# Fitting a helical minibinder to a plant AIG1-type G domain

The surface we want to cover is formed by two helices and their neighbouring loops, with exposed hydrophobic side chains in the middle and acidic ones around the rim. It belongs to the AIG1-type G domain of immune-associated nucleotide-binding protein 5 from Arabidopsis thaliana.

Here is the target: EPVRNIVLVGPTGNGKSSTGNSLIGKEVFILETVECKTCKAKTLDGQIINVIDTPGLFDLSVSTDYMNKEIINCLTLTDGGLHAVVLVLSVGTDILKEEEAALNKLQLLFGSKIVDYLVVLFTGGDVLEKENKTLDDYLSRGCPEFLKTVLRLCGGRRVLFNNKTTDEVKKIEQVKQLLAHVEAIENLNGGKALFTEENDLNEK

And here is the starting binder, 64 residues long: HSPRETRFARRFARFYSRYLADLGGGPDEIARLGALIENPDADYDDLIDLINRLYVKMRERAAR

Structure prediction before any mutation:
């Protein structure tokens, strides 16, 4: 069975580990880890996903040396390939310099190809539900220009998660929405993972 | 550091070197970097130092 490596990235405090736990279906990832961690899960349709939780690699305070070492660690944990990159942002707070800086670092580290593997995941679905708003309602009110650009470049792939829900139907549905984007990414890229040896050798 | 970690460090260094070339790094600089990256005696620490230097150069060029 092929394994789909799904890496979660983003600044500390945006619900990255909680999102990983929602994908796995149990509490595996903790906050304040200093190294990348992985866990595999089988989806309802029998596919195997490998979820990689990264520490706050893209926080403004992280040294270049630490960041690069942890990216290498992430690559070793994925057996040389990333099938999807999930940028985790929160709707519960204003979009901050940290989120823009995290995106800029992603583009610098992974080049122009990153957008072909990218999904933007918004946490705080509980907040929008209380306000009776959709994700599209939220984005229409004041989407920063950098985020508009990212969403356009990644084909609009986005999803809203409520990581606090106890509704089993909602838990299943939001995971299915993310996995549908992962499938779209695979179709877009012909099944090739980011950072495979074949991609490295063939790129000019 | 394991041989596996060193292999992925080398792949990452190759990725950065190619990206620096795309950002306009000079051909002599890229050739020198290539020789350092492909040196079979380079260990993980040698490669991480090179990666850190490449990152700084890439950041400077991207900021223009």
């Amino acid at each position: 069975e092929p394994v789909r490596n799904i890496v979660l990235v983003g600044p500390t405090g945006n619900g990255k580990s909680s999102t990983g736990n929602s994908l796995i279906g149990k509490e595996v990832f903790i906050l304040e880890t200093v190294e990348c961690k992985t866990c595999k899960a089988k989806t309802l349709d029998g596919q195997i996903i490998n979820v990689i939780d990264t520490p706050g690699l893209f926080d403004l305070s992280v040294s270049t040396d630490y960041m690069n070492k942890e990216i290498i660690n992430c690559l070793t944990l994925t057996d040389g390939g990333l099938h999807a990159v999930v940028l985790v942002l929160s709707v519960g707070t204003d979009i901050l310099k940290e989120e823009e800086a995290a995106l800029n670092k992603l583009q610098l580290l992974f080049g122009s190809k990153i957008v072909d593997y990218l999904v933007v995941l918004f946490t705080g679905g509980d907040v929008l539900e209380k306000e009776n708003k959709t994700l599209d309602d939220y984005l229409s009110r004041g989407c920063p220009e950098f985020l508009k650009t990212v969403l356009r470049l990644c084909g609009g792939r986005r999803v809203l998660f409520n990581n606090k829900t106890t509704d089993e139907v909602k838990k299943i549905e939001q995971v299915k929405q993310l996995l549908a984007h992962v499938e779209a990414i695979e179709n877009l890229n012909g099944g090739k993972a980011l950072f495979t040896e074949e991609n490295d050798l063939n790129e000019k | 550091h394991s041989p596996r970690e060193t292999r992925f460090a080398r792949r990452f260094a190759r990725f950065y070197s190619r990206y620096l070339a795309d950002l306009g790094g000079g051909p002599d600089e890229i050739a020198r970097l290539g020789a350092l990256i492909e040196n079979p005696d380079a260990d993980y620490d040698d490669l991480i130092d090179l990666i850190n230097r490449l990152y700084v150069k890439m950041r400077e060029r991207a900021a223009r």

The binder's first helix lies across target Ile72, Leu75 and Phe110, while its third runs past target Asp65, Asn68 and Leu108. Every structure here is a prediction, and every effect on binding is computed from those models, not measured. Each variant is built on the current lead and compared with it, beginning with this design.

## Asp22 to Glu

We lengthen Asp22 to Glu in the binder's first helix, and the variant ranks about the same. Aspartate only grazes target Lys204, whereas glutamate, one carbon longer, hydrogen-bonds to target Ser112. That bond brings no clear advantage, so we keep the starting design.

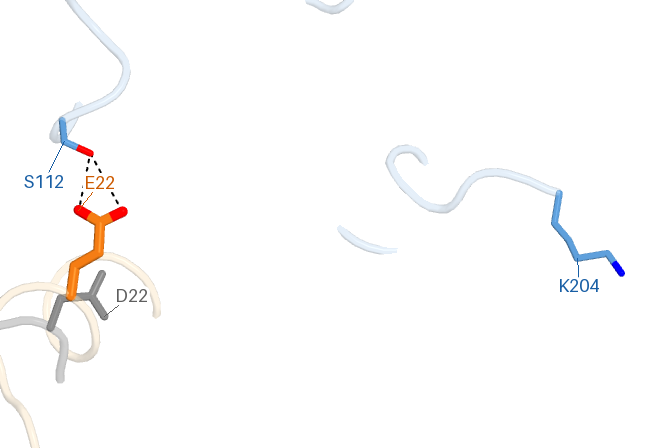
Asp22 to Glu near target Ser112 and Lys204, with the old side chain gray, the new one orange and target residues blue. Throughout, dashed lines are the polar contacts of just the one model drawn; the text follows the consensus of the predictions, so the two can differ.

## Phe15 to His

Changing Phe15 to His, also in the first helix, leaves computed binding level. Phenylalanine rests against target Leu109, Phe110 and Phe195. Histidine stays against the latter two and hydrogen-bonds to the backbone of Leu109 and Phe110, perhaps trading nonpolar contact evenly for polar contact. Phenylalanine stays.

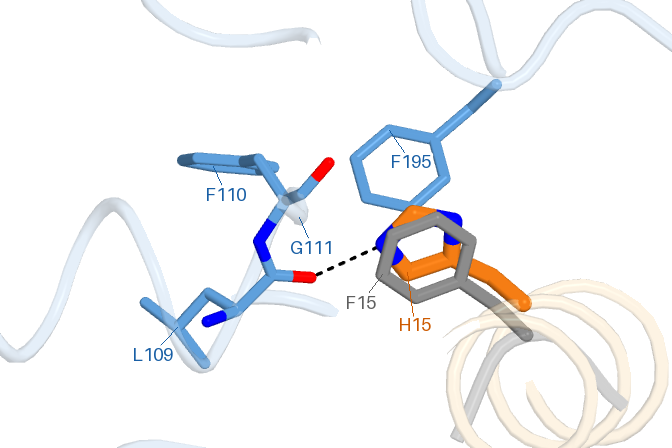
Phe15 to His beside target Leu109, Phe110, Gly111 and Phe195.

## Tyr16 to Gln

Next door we change Tyr16 to Gln, and the modelled interaction gets stronger. Tyrosine hydrogen-bonds to target Asn68 and leans on target Leu109; glutamine instead bonds to the backbone of Leu109. A slimmer side chain may simply fit this spot better than a rigid ring. This variant becomes the current lead.

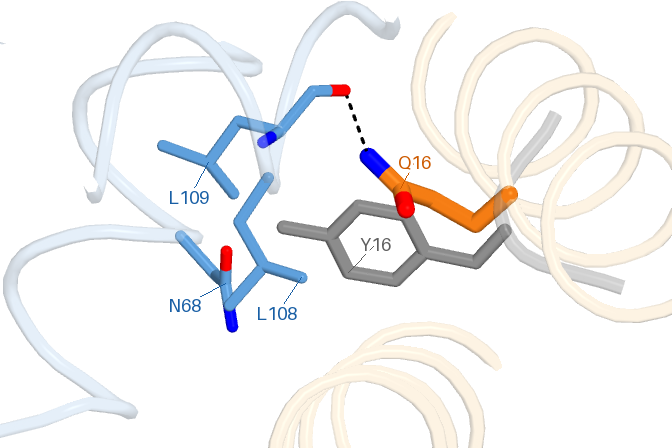
Tyr16 to Gln with target Asn68, Leu108 and Leu109.

## Ile51 to Ala and Ala62 to Tyr

In the third helix, Ile51 to Ala with Ala62 to Tyr makes little predicted difference. Alanine gives up isoleucine's packing against target Asn68, leaving a backbone hydrogen bond there. Tyrosine reaches over target Gln107 and Leu108 and hydrogen-bonds to Gln107. The edits might cancel, or both might be neutral; neither is kept.

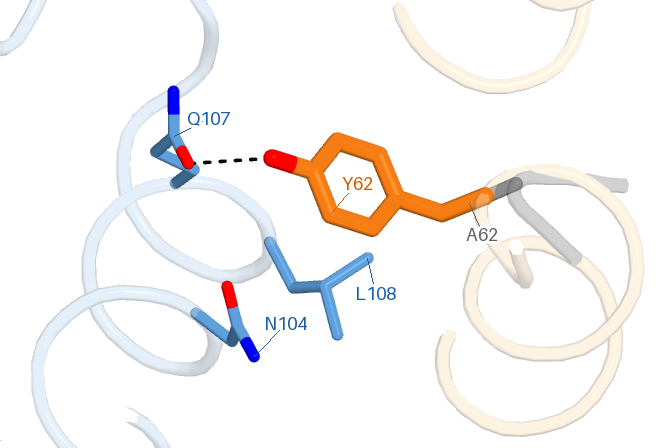
Ala62 to Tyr near target Asn104, Gln107 and Leu108.

## Phe8 to Ile and Leu50 to Val

Pairing Phe8 to Ile with Leu50 to Val gives a predicted gain. In the first helix, isoleucine keeps the ring's contacts with target Leu75 and Thr76 but withdraws from loop residues Asp79 and Gly80, which may suit a nonpolar group less well. Binder position 50, in the third helix, has no lasting target contact either way. We cannot separate the edits, and both enter the current lead.

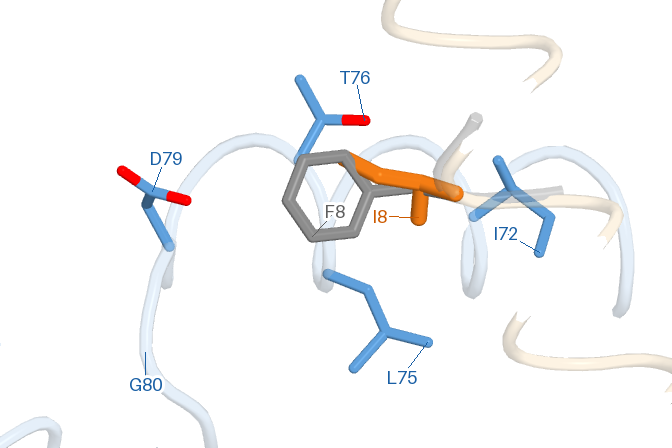
Phe8 to Ile beside target Leu75, Thr76, Asp79 and Gly80.

## Arg4 to Gln, Arg11 to Trp and Met58 to Leu

With Arg4 to Gln, Arg11 to Trp and Met58 to Leu, the ranking holds steady. At the start of the first helix, glutamine loses arginine's salt bridge to target Asp79. Tryptophan spreads over target Leu75, Phe195, Asn199 and Asp200, possibly compensating, while leucine takes over methionine's contact with target Leu108. None is carried forward.

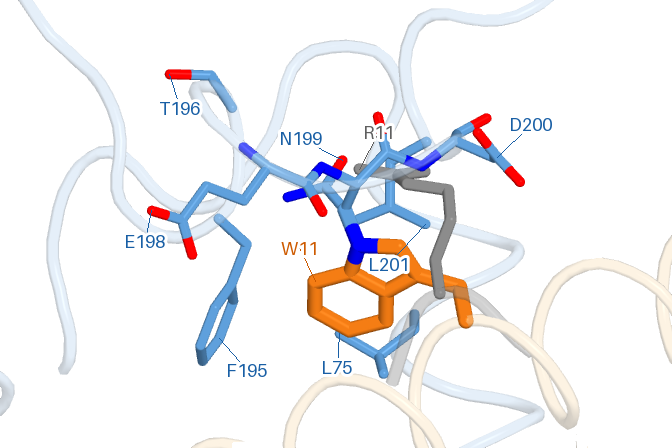
Arg11 to Trp among target Leu75, Phe195, Glu198, Asn199 and Asp200.

## Phe15 to Tyr and Tyr55 to Trp

Now we enlarge two aromatics, Phe15 to Tyr and Tyr55 to Trp, and computed binding hardly moves. The new tyrosine adds a hydrogen bond to the backbone of target Phe110. In the third helix, tryptophan keeps the old packing, touches target Lys105 and bonds to target Thr64. Extra contacts need not improve a design, and we leave both edits behind.

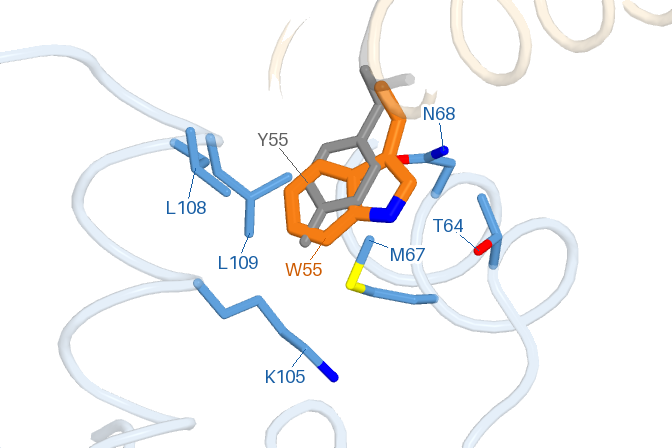
Tyr55 to Trp with target Thr64, Met67, Lys105, Leu108 and Leu109.

## Arg14 to His and Ala62 to Lys

Arg14 to His together with Ala62 to Lys brings neither a predicted gain nor a loss. Binder position 14 has no consistent target partner before or after. Lysine's long stem settles against target Leu108, which alanine only brushes, but this peripheral contact seems to add little. The current lead stands.

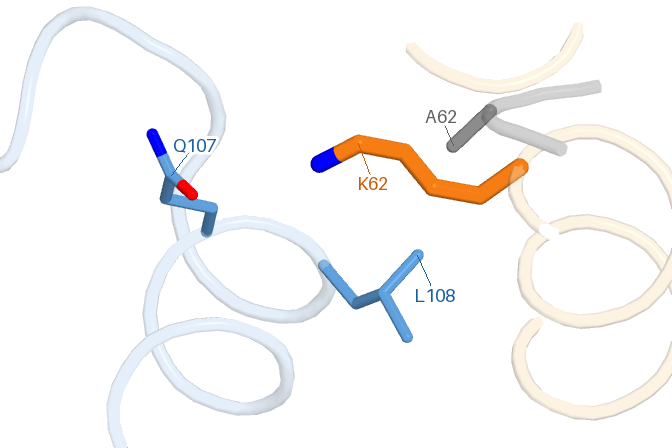
Ala62 to Lys beside target Gln107 and Leu108.

## Ala9 to Ile, Phe12 to Val and Arg18 to Val

Combining Ala9 to Ile, Phe12 to Val and Arg18 to Val gives a large predicted loss. The binder can no longer be placed reliably, so we have only the old contacts to read. Binder Ala9 sits against target Ile72, Arg18 has no regular partner, and Phe12 nestles among target Ile71, Ile72, Leu75, Leu109, Phe110 and Phe195.

Valine may leave that hydrophobic hollow underfilled, and isoleucine may crowd a spot that fits alanine. All three replacements also branch at the beta carbon, which could weaken the first helix. No single edit can be blamed, and all are dropped.

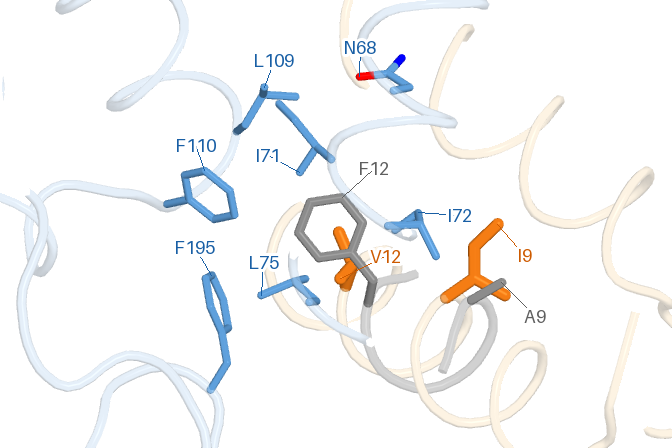
Phe12 to Val and Ala9 to Ile, with target Ile71, Ile72, Leu75 and Phe110.

## Phe15 to Asp and Arg59 to Met

The variant with Phe15 to Asp and Arg59 to Met ranks alongside the current lead. Aspartate loses the ring's contact with target Phe110 and scarcely reaches target Phe195, while methionine, like arginine, lies against target Leu108. We might expect a penalty for putting a charge beside hydrophobic residues, and the contacts do not explain its absence. Neither edit is retained.

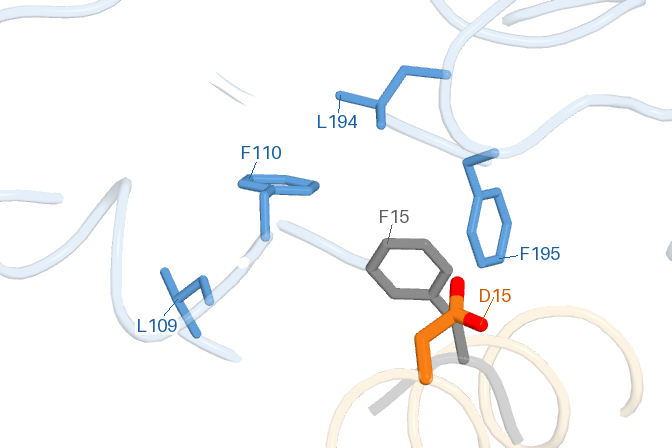
Phe15 to Asp near target Leu109, Phe110, Leu194 and Phe195.

## Phe12 to Tyr, Asp22 to Glu and Ile48 to Val

When we combine Phe12 to Tyr, Asp22 to Glu and Ile48 to Val, computed binding goes up. Tyrosine touches less of the hollow, but keeps a ring against target Ile71, Leu75 and Phe195 and adds a hydrogen bond to the backbone of target Leu109. Glutamate again bonds to target Ser112, and valine preserves the third helix's contact with target Lys69. Nearby, binder Gln16 now bonds to the backbone of target Leu108.

A ring that also satisfies a backbone polar group is a plausible explanation, especially since the glutamate was neutral on its own earlier, but no variant isolates the tyrosine. All three edits join the current lead.

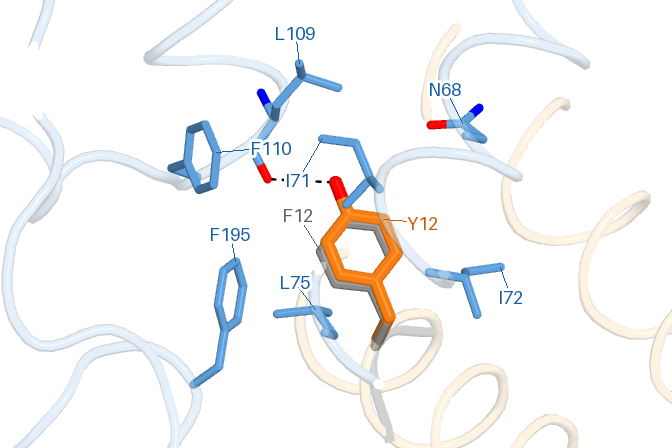
Phe12 to Tyr among target Ile71, Leu75, Leu109, Phe110 and Phe195.

## Gln16 to Ala

Trimming Gln16 to Ala leaves the modelled interaction about as strong. The hydrogen bond to the backbone of target Leu108 disappears, and alanine finds no steady partner. This suggests that the earlier gain here owes more to removing tyrosine than to glutamine's bond. We keep glutamine.

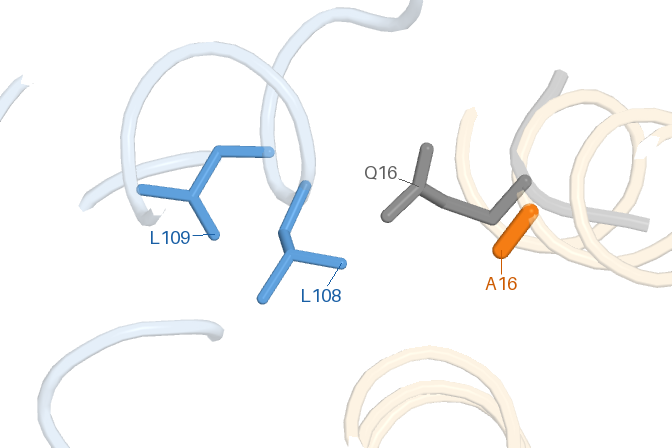
Gln16 to Ala beside target Leu108 and Leu109.

## Tyr19 to His and Ile51 to Leu

Tyr19 to His plus Ile51 to Leu produces no clear shift in rank. In the first helix, the smaller ring still covers target Leu108 and Gly111, and its hydrogen bond moves from the backbone of target Gln107 to that of Leu108. Leucine, like isoleucine, meets target Asn68 and Ile72. Both look like workable substitutes, though neither is adopted.

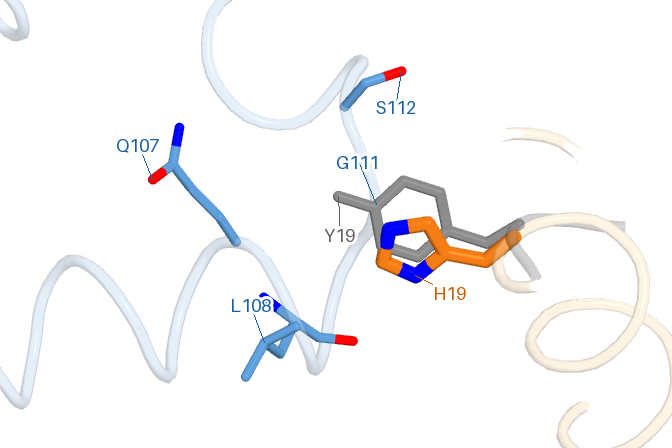
Tyr19 to His with target Gln107, Leu108, Gly111 and Ser112.

## Arg11 to Lys and Ile51 to Val

Predicted binding is much the same after Arg11 to Lys and Ile51 to Val. Arginine's salt bridge with target Glu197 gives way to lysine contacts with target Asp200, Leu201 and Asn202, hinting that this stretch offers interchangeable partners. The shorter valine reaches target Asn68 but no longer Ile72. The current lead is unchanged.

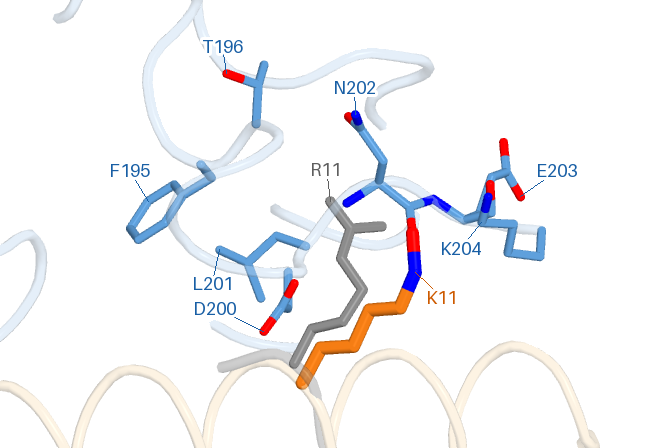
Arg11 to Lys near target Asp200, Leu201 and Asn202.

## Tyr19 to Leu

We change Tyr19 to Leu, and the ranking is effectively a tie. Leucine loses the hydrogen bond to the backbone of target Gln107 and settles against target Phe110 and Gly111. Apparently neither the ring nor its bond is essential here, though tyrosine remains in place.

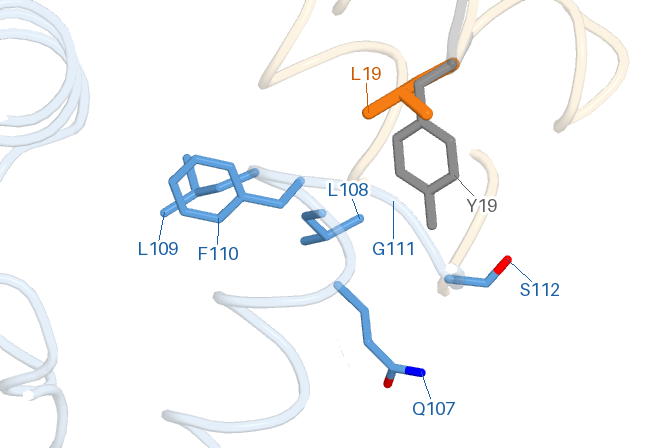
Tyr19 to Leu along target Gln107 through Ser112.

## Phe15 to Asn and Tyr44 to Phe

Introducing Phe15 to Asn and Tyr44 to Phe is predicted neither to stabilize nor to destabilize the complex. Asparagine keeps contact with target Phe195 but lets go of Phe110 and Gly111. In the third helix, phenylalanine holds target Ile72 and loses Lys69. New salt bridges from binder Arg14 and Arg18 to target Asp200 may compensate. We take neither edit.

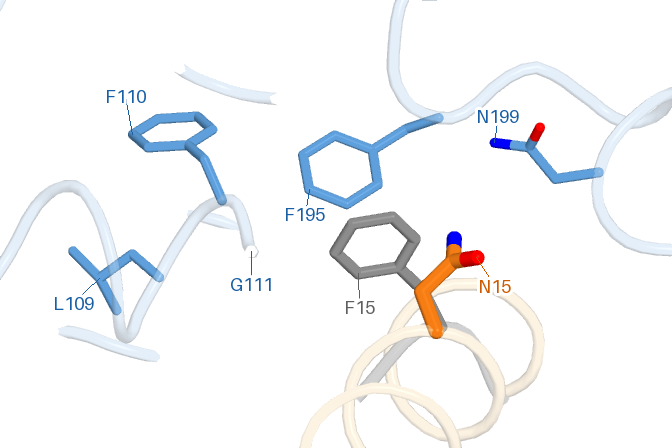
Phe15 to Asn beside target Phe110, Gly111 and Phe195.

## Arg7 to Tyr

With Arg7 to Tyr, early in the first helix, computed binding stays about where it is. Arginine has no persistent target contact, whereas tyrosine hydrogen-bonds to target Glu197. Competition from water may make such a bond at the rim worth little, and the edit is set aside.

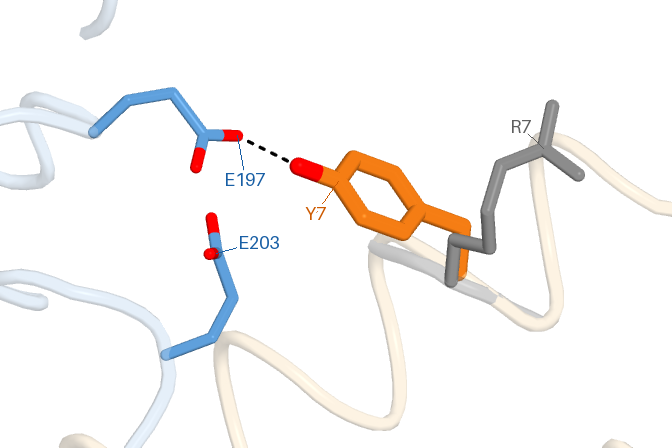
Arg7 to Tyr near target Glu197 and Glu203.

## The resulting design and what the target wants

The best design overall carries Phe8 to Ile, Phe12 to Tyr, Tyr16 to Gln, Asp22 to Glu, Ile48 to Val and Leu50 to Val. It ranks far better than the start, and its interface is predicted with confidence.

Its sequence is: HSPRETRIARRYARFQSRYLAELGGGPDEIARLGALIENPDADYDDLVDVINRLYVKMRERAAR

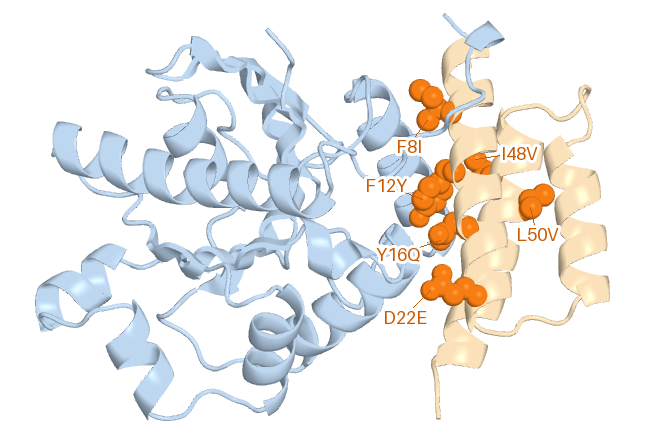
The whole final complex, with the target pale blue, the binder pale orange and side chains that differ from the start as orange spheres.

The predictions favor a hydrophobic centre on the binder's first helix: an aromatic at position 12 against target Ile71, Leu75 and Phe195, flanked by isoleucine at 8 and a small alanine at 9. Tyrosine at 12 also reaches the target's backbone. At position 16, glutamine ranks above tyrosine, and alanine does about as well as glutamine.

On the third helix, binder Asn52 hydrogen-bonds to target Asp65 and Asn68, though no variant tests it, and a large aromatic at 55 covers target Met67, Leu108 and Leu109. Arginines at binder positions 4 and 11 complement the acidic rim but appear replaceable, and positions 15, 19 and 51 accept varied side chains.

Extra hydrogen bonds at the edge bring little predicted benefit by themselves. What the predictions clearly disfavor is the combination of shrinking position 12, enlarging position 9 and loading the first helix with beta-branched residues.